# Mutations in a minibinder directed at an HxlR family regulator

The target is a bacterial transcriptional regulator of the HxlR family. Its binding site combines a largely nonpolar patch of strands and loops with neighboring helices rich in glutamate.

Target sequence: MKRLRKTYGCPVELSLDFVGGKWKTVILAWLKEAPHRYNELRARLPDISDKVLTERLKDLEMLGLITKAQAPGQPGVQLYLLTERGESLRPVLDALYAWGADMAHELKVSVGTPRPRQRRRYRQEEPEPA

Starting sequence of the 83-residue minibinder: QSSLFKFFFKFSNKKDKEIFEQFRIELAYVQYIAIKTGDYEKAKKLRQEILEKYTKKAKKNPELIKLFKEKFQIYEELEEKLQ

Predicted starting complex, target first:
Amino acid sequence: MKRLRKTYGCPVELSLDFVGGKWKTVILAWLKEAPHRYNELRARLPDISDKVLTERLKDLEMLGLITKAQAPGQPGVQLYLLTERGESLRPVLDALYAWGADMAHELKVSVGTPRPRQRRRYRQEEPEPA
Amino acid sequence: QSSLFKFFFKFSNKKDKEIFEQFRIELAYVQYIAIKTGDYEKAKKLRQEILEKYTKKAKKNPELIKLFKEKFQIYEELEEKLQ
Repeated sequence: MKRLRKTYGCPVELSLDFVGGKWKTVILAWLKEAPHRYNELRARLPDISDKVLTERLKDLEMLGLITKAQAPGQPGVQLYLLTERGESLRPVLDALYAWGADMAHELKVSVGTPRPRQRRRYRQEEPEPA
Repeated sequence: QSSLFKFFFKFSNKKDKEIFEQFRIELAYVQYIAIKTGDYEKAKKLRQEILEKYTKKAKKNPELIKLFKEKFQIYEELEEKLQ
């Protein structure tokens, strides 16, 4: 379980306990676009194990950034979505995405194509690689 | 101070807080369906119906209605990006 310290050397250290690490940030980046079922999140992150995904989701819930709710009118369908605290991170997540996209262009790094996956289409968009 | 801090200061009782949480979940679910189906025209209709339903539940609580409209606008803007 994720525990917070009583003191930090600087606010960025606290921020990283919330959003730091490869998997927590990417999970939040998908959830800011839409709620997801567990298996839909796993499909977005093909390199994550079930154990790690479950642990990261528990950490994000304990930090108050996400919650799990029953889909309205759909018994037995559970969705992960941002809490209001999680929604307050949207400008931070958007800035990370924009910076990463600029850097990928500058460094000629490829983004946006899952493999061997495939396309759970958002119409004309593809999931991005990690 | 923070958006989260201001949010909690605006609710005078647990009932209004619960109503807002229900509203949030319903709007989020419309986004989920919109992404899965690609039917953004239906999503626009459903969001408007949800806004009307919850505006009636708010019973002239203007602060709660303002929060509804703010969340509604977030999803309208997200959908504009998707076209």

All structures and effects on binding described here are computed predictions, not laboratory measurements.

Helix 1 of the starting binder supplies most of the interface. Its I25, A28, Y29 and Y32 cover target P35, A69, A71, P72 and L79. Binder R24 and K71 form salt bridges with target E84, and binder K36 pairs with target E40. Each mutant is built on and compared with the best design so far, called the parent sequence.

## A28V and Y29E

The model predicts greatly impaired binding for A28V with Y29E. In the parent, binder A28 rests on target P35, and binder Y29 lies against target A71, P72 and L79. The mutant cannot be placed reliably on the target. Extra bulk at position 28 or a charge facing the nonpolar patch could be responsible, and both mutations are discarded.

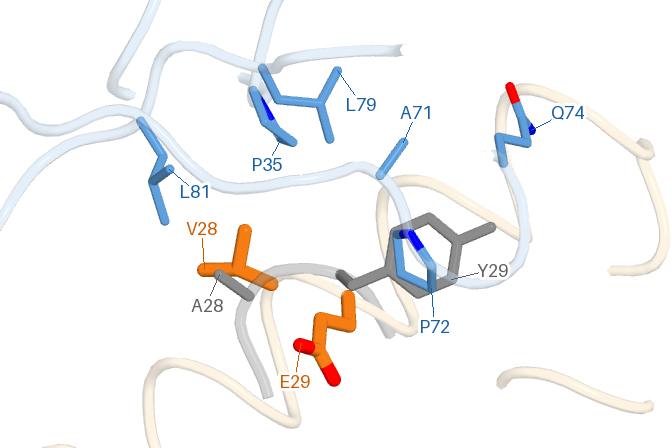
Y29E and A28V near target P35, A71, P72 and L79, with old side chains in gray, new ones in orange and target residues in blue. The close-ups each come from a single predicted structure, whose polar contacts are dashed; the text goes by what most predictions agree on, which may be fewer bonds.

## Q31R and I74Q

Checked in silico, Q31R with I74Q looks like an upgrade. On binder helix 1, R31 keeps the glutamine's hydrogen bond to the target E33 backbone and its packing against target A34, and adds a salt bridge to E33. Binder position 74, on helix 3, makes no stable contact before or after, while A28 loses its packing on target P35. The new charge pair is a plausible cause, although it is not tested alone. Both mutations enter the parent sequence.

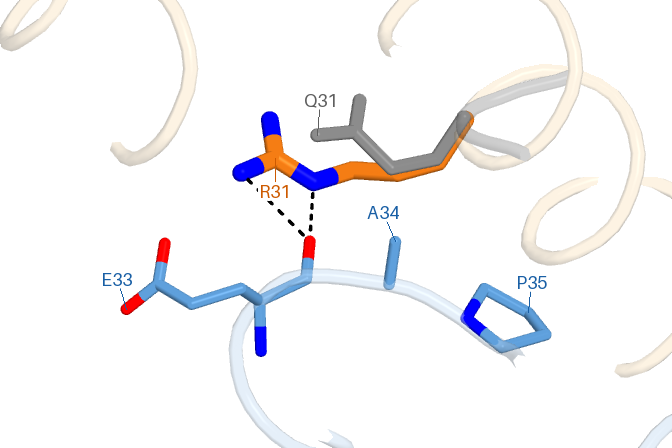
Q31R beside target E33, A34 and P35.

## F9K and Q74R

F9K with Q74R is predicted to leave binding essentially unchanged. Binder loop position 9 has no lasting contact as either residue, and R74 only grazes target E87. The added positive charges form no salt bridges, which may explain their lack of effect. The parent sequence is retained.

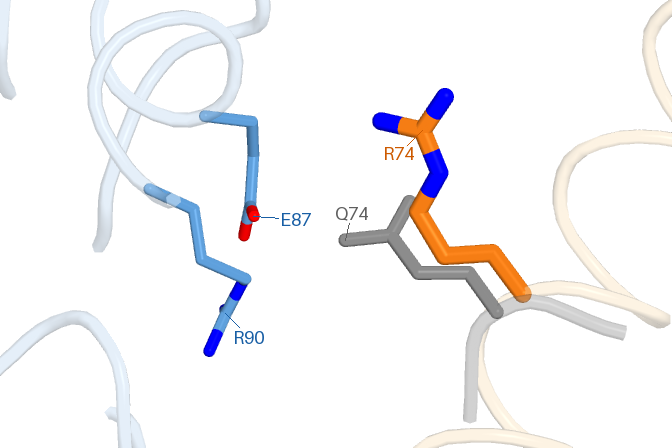
Binder Q74R with target E87 and R90.

## F8M and F20Y

F8M with F20Y is binding-neutral in the model. On binder helix 1, Y20 packs against target E84 as the phenylalanine does and adds a hydrogen bond, but binder R24 loses its salt bridge to that glutamate. One polar interaction may simply replace another. In the binder loop, M8 gives up a marginal contact with target R85. Neither mutation is kept.

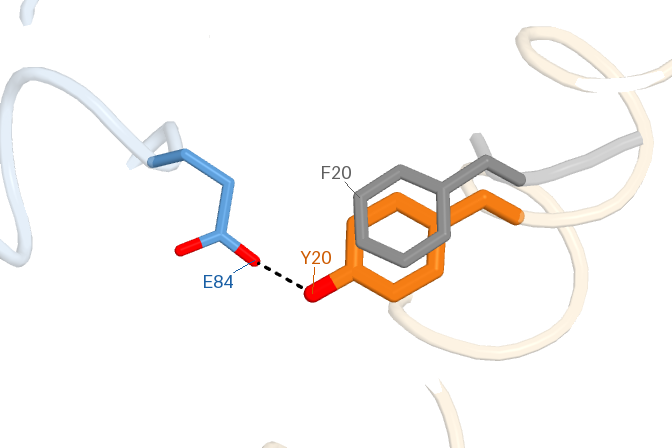
F20Y beside target E84.

## F8T and L78M

The F8T/L78M mutant, set against the parent sequence, is a stronger predicted binder. On binder helix 3, L78 scarcely reaches target R90, whereas the longer, flexible methionine packs against it. T8 loses the faint contact with target R85, and nearby binder F5 settles onto target V92, while R24 leaves target T83. Either the added reach or a rearranged loop could account for the gain.

Both mutations are carried forward. In this new parent, binder F9 also lies against target E84, and binder Q74 hydrogen-bonds to target E87.

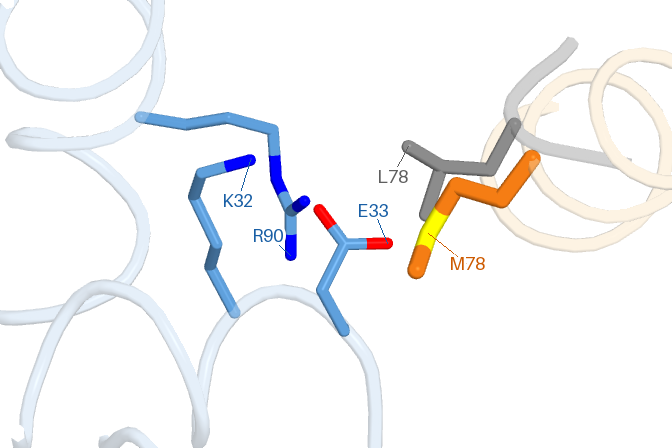
L78M with target K32, E33 and R90.

## F5Y and Y32N

For F5Y with Y32N, predicted affinity is sharply down. Binder Y32 spreads across target P35, E40 and L79 and hydrogen-bonds to E40. The smaller N32 keeps that bond and adds one to the P35 backbone, but packs only against L79. In the binder loop, Y5 moves from target V92 to E84 and S88, hydrogen-bonding to E84. The extra hydrogen bonds apparently cannot offset the lost packing, and the pair is discarded.

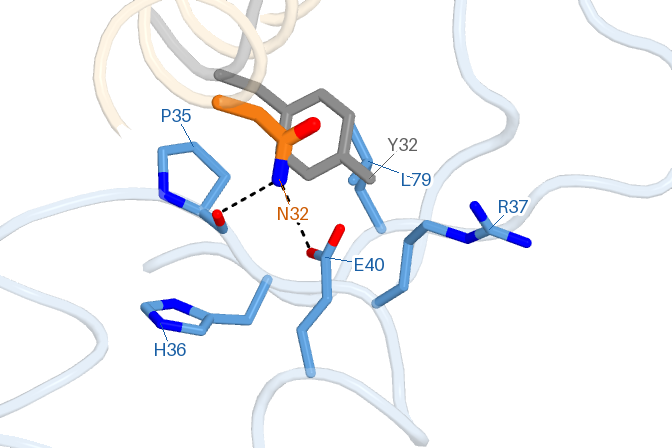
Y32N among target P35, R37, E40 and L79.

## Q1S and F68V

The model reports essentially unaltered binding for Q1S with F68V. Neither the binder's N-terminal residue nor position 68 on helix 3 engages the target consistently, before or after mutation. Binder R31 loses its packing against target A34 at no evident cost. The parent sequence stands.

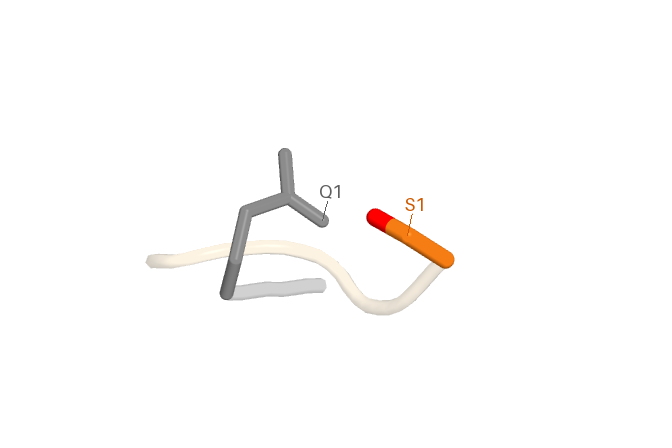
Q1S, with the old binder laid onto the new pose and no target residue close enough to be drawn.

## F9Q and I35V

Assessed in silico, F9Q with I35V looks like an even trade. On binder helix 1, V35 packs against target A34, which the isoleucine only brushes. Q9 loses the phenylalanine's contact with target E84, and binder R24 regains target T83. These changes may be minor or may cancel, and neither mutation is adopted.

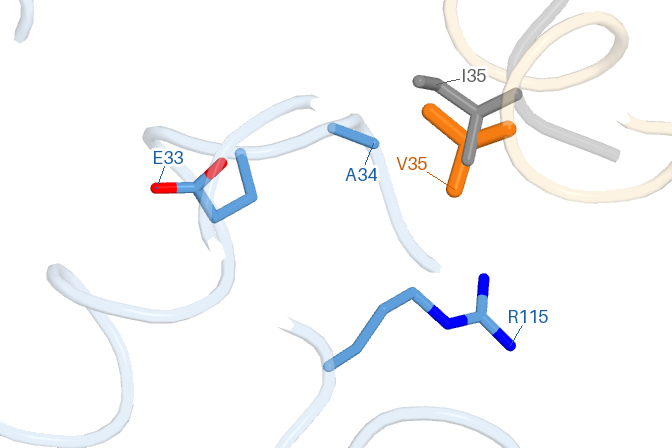
I35V with target E33, A34 and R115.

## F9K and Y29E

F9K with Y29E is predicted to weaken binding. Binder E29 still touches target P72 but lacks the tyrosine's contacts with A71 and L79, and binder I25 slips off P72. K9 exchanges packing on target E84 for a salt bridge, and binder F5 gains target P91. Because F9K is tolerated in an earlier mutant, the likelier cause is a carboxylate replacing an aromatic ring on a nonpolar surface. The pair is dropped.

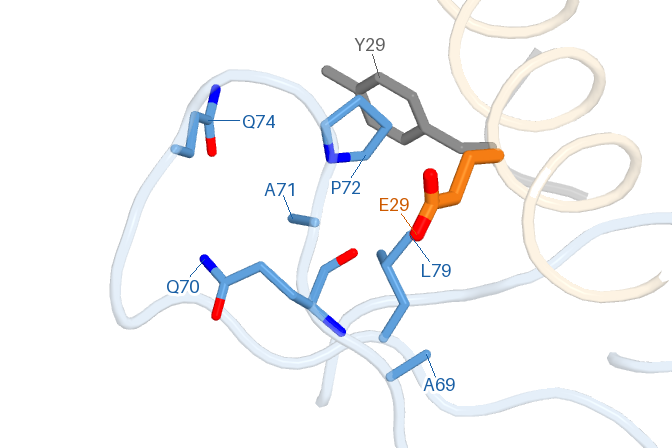
Y29E with target A69, A71, P72 and L79.

## F9A and A28I

F9A with A28I is a large loss for modelled binding. Binder A28 lightly touches target P35 and L81, and I28 packs against both. However, the binder shifts, and its F5, F20 and R31 lose their packing on target V92, E84 and A34, respectively. A9 also leaves target E84, a loss tolerated with F9Q. This suggests that position 28 has little room for a branched side chain, consistent with the mutant containing A28V. The parent sequence is retained.

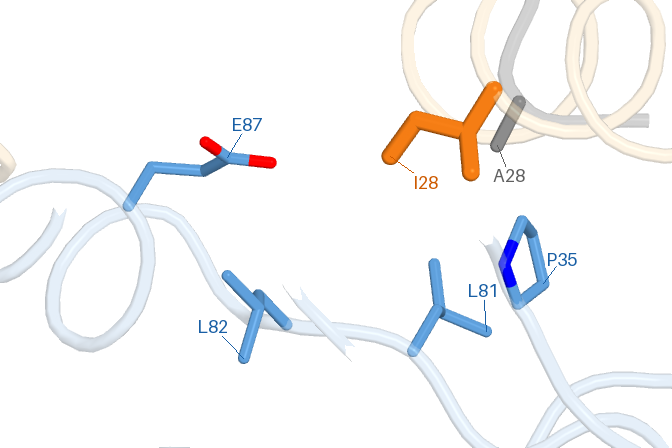
A28I with target P35, L81 and L82.

## Y29I and Q74W

Set against the parent sequence, the Y29I/Q74W mutant is a weaker predicted binder. Binder I29 keeps target A71 and P72 but misses L79, while W74 trades the hydrogen bond to target E87 for packing on R90. The pose changes: binder I25 moves from target A69 and P72 to L81, F20 leaves target E84, and binder E21 approaches that like charge. Hydrophobicity alone may be insufficient at position 29, although the bulky tryptophan could also drive the shift. Neither mutation is kept.

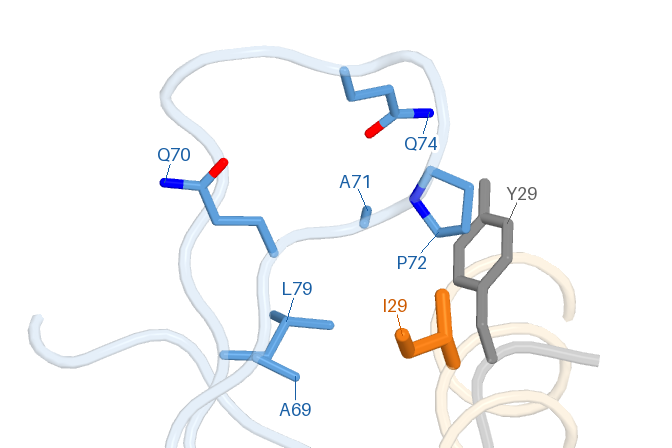
Y29I with target A69, A71, P72 and L79.

## R24I and Y29N

Computed affinity falls steeply for R24I with Y29N. On helix 1, binder R24 hydrogen-bonds to the target L82 backbone and pairs with E84. Isoleucine can do neither and only skims target L81 and E84. N29 gains hydrogen bonds to target Q74 and the P72 backbone but loses L79, and binder R31 loses its salt bridge to target E33. Both mutations plausibly contribute, and both are discarded.

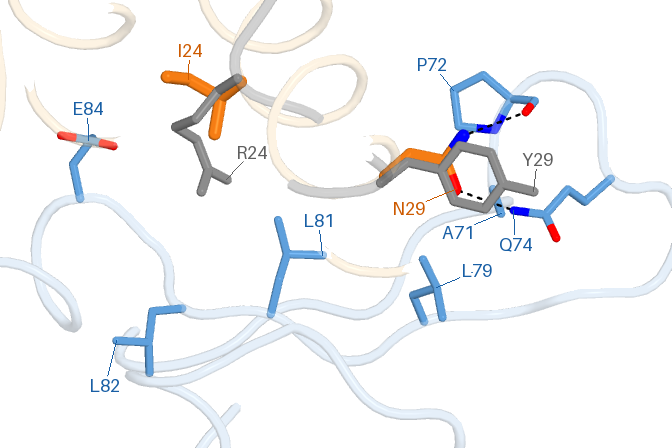
Y29N and R24I with target P72, Q74, L79, L82 and E84.

## F5L and F20D

The model predicts impaired binding for F5L with F20D. Binder D20 puts a negative charge near target E84, where the parent packs a phenyl ring. Binder K71 switches from target E84 to E87, F9 leaves E84, and R24 loses its bond to the target L82 backbone. Repulsion is a reasonable explanation, although L5 also gives up target V92. The parent sequence stands.

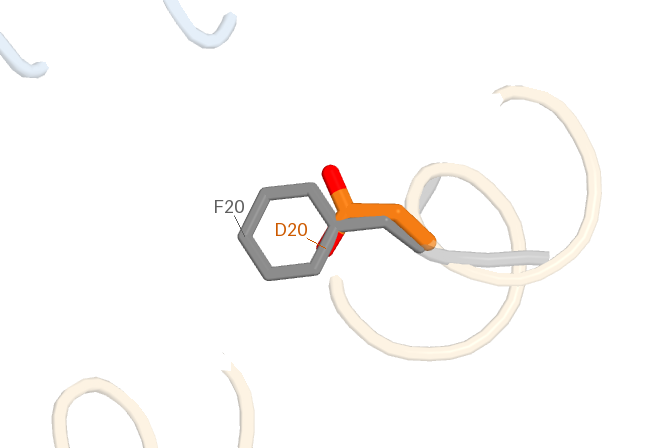
F20D, with the old binder superposed on the new pose and no target residue near enough to be drawn.

## K71Q and Q74N

Checked in silico, K71Q with Q74N looks like a downgrade. On binder helix 3, neutral Q71 loses the salt bridge to target E84, and the shorter N74 loses the hydrogen bond to target E87. Binder F5 also leaves target V92. Charge and reach toward these glutamates appear useful, but their contributions cannot be separated here. The pair is dropped.

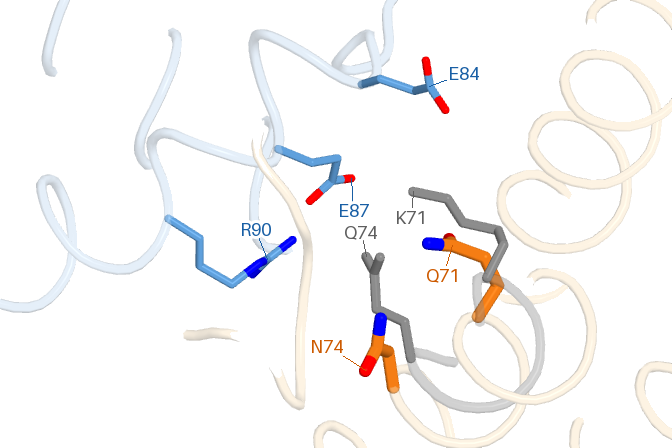
Binder K71Q and Q74N with target E84, E87 and R90.

## F20Y and Y32W

F20Y with Y32W is expected to leave binding about the same. Binder W32 preserves the tyrosine's packing and its hydrogen bond to target E40, and extends to target R37 and V77. Y20 again hydrogen-bonds to target E84, while binder Y29 exchanges target L79 for target Q74. Both mutated positions seem to accept another aromatic residue, though the contacts do not explain why the additions bring no gain. Neither mutation is adopted.

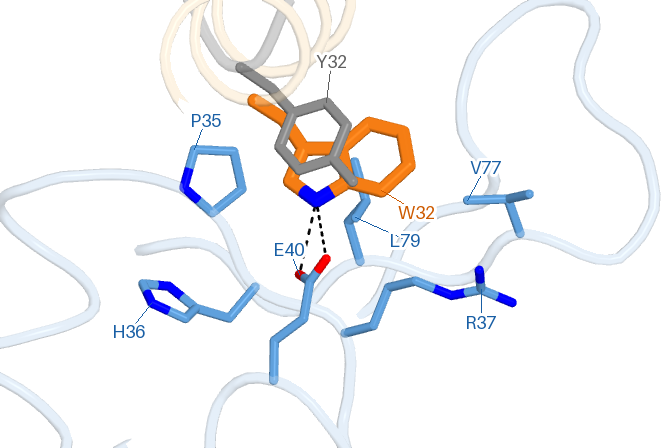
Y32W among target P35, R37, E40, V77 and L79.

## Y29R and R31Y

Y29R with R31Y is a severe loss for predicted binding. In the parent, binder Y29 covers target A71, P72 and L79, and R31 pairs with target E33. The model finds no dependable arrangement for the mutant, so its contacts are unknown. Presumably it suffers from bringing a charge to the nonpolar patch, removing one beside the glutamate, or both. The parent sequence is retained.

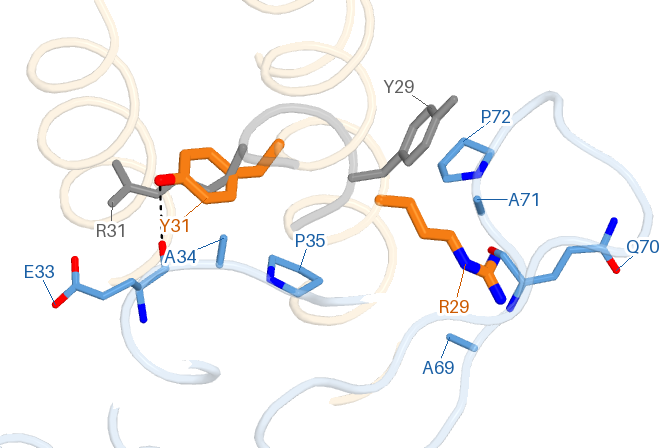
Y29R and R31Y with target E33, A34, A71 and P72.

## The resulting design and what the predictions favor

The best design overall carries F8T, Q31R, I74Q and L78M. It is predicted to bind better than the starting sequence, and its interface is modelled with confidence.

Final sequence: QSSLFKFTFKFSNKKDKEIFEQFRIELAYVRYIAIKTGDYEKAKKLRQEILEKYTKKAKKNPELIKLFKEKFQQYEEMEEKLQ

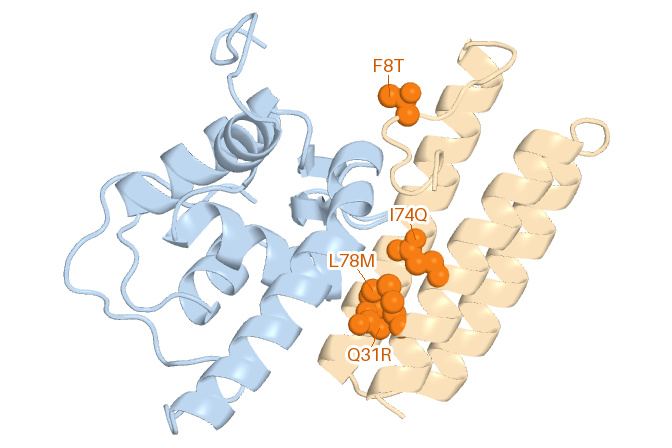
The whole final complex, with the target in pale blue, the binder in pale orange and side chains that differ from the start as orange spheres.

Because the mutations come in pairs, preferences at single positions are inferences. On binder helix 1, the predictions favor broad packing over target P35, A69, A71, P72 and L79, supplied by I25, tyrosine at 29 and tyrosine or tryptophan at 32, with a small alanine at 28. Phenylalanine or tyrosine suits position 20, against target E84.

Around this patch, they favor positive side chains that reach the target's glutamates: binder R24 and K71 for E84, R31 for E33, and K36 for E40. On helix 3, binder Q74 offers a hydrogen bond to target E87, and M78 packs against target R90. In the binder loop, F5 on target V92 may help, whereas positions 8 and 9 tolerate substitution.

The predictions disfavor branched bulk at binder position 28, charged or smaller residues at 29, a short polar residue at 32, an acid at 20, and removal of the positive charges at 24, 31 and 71.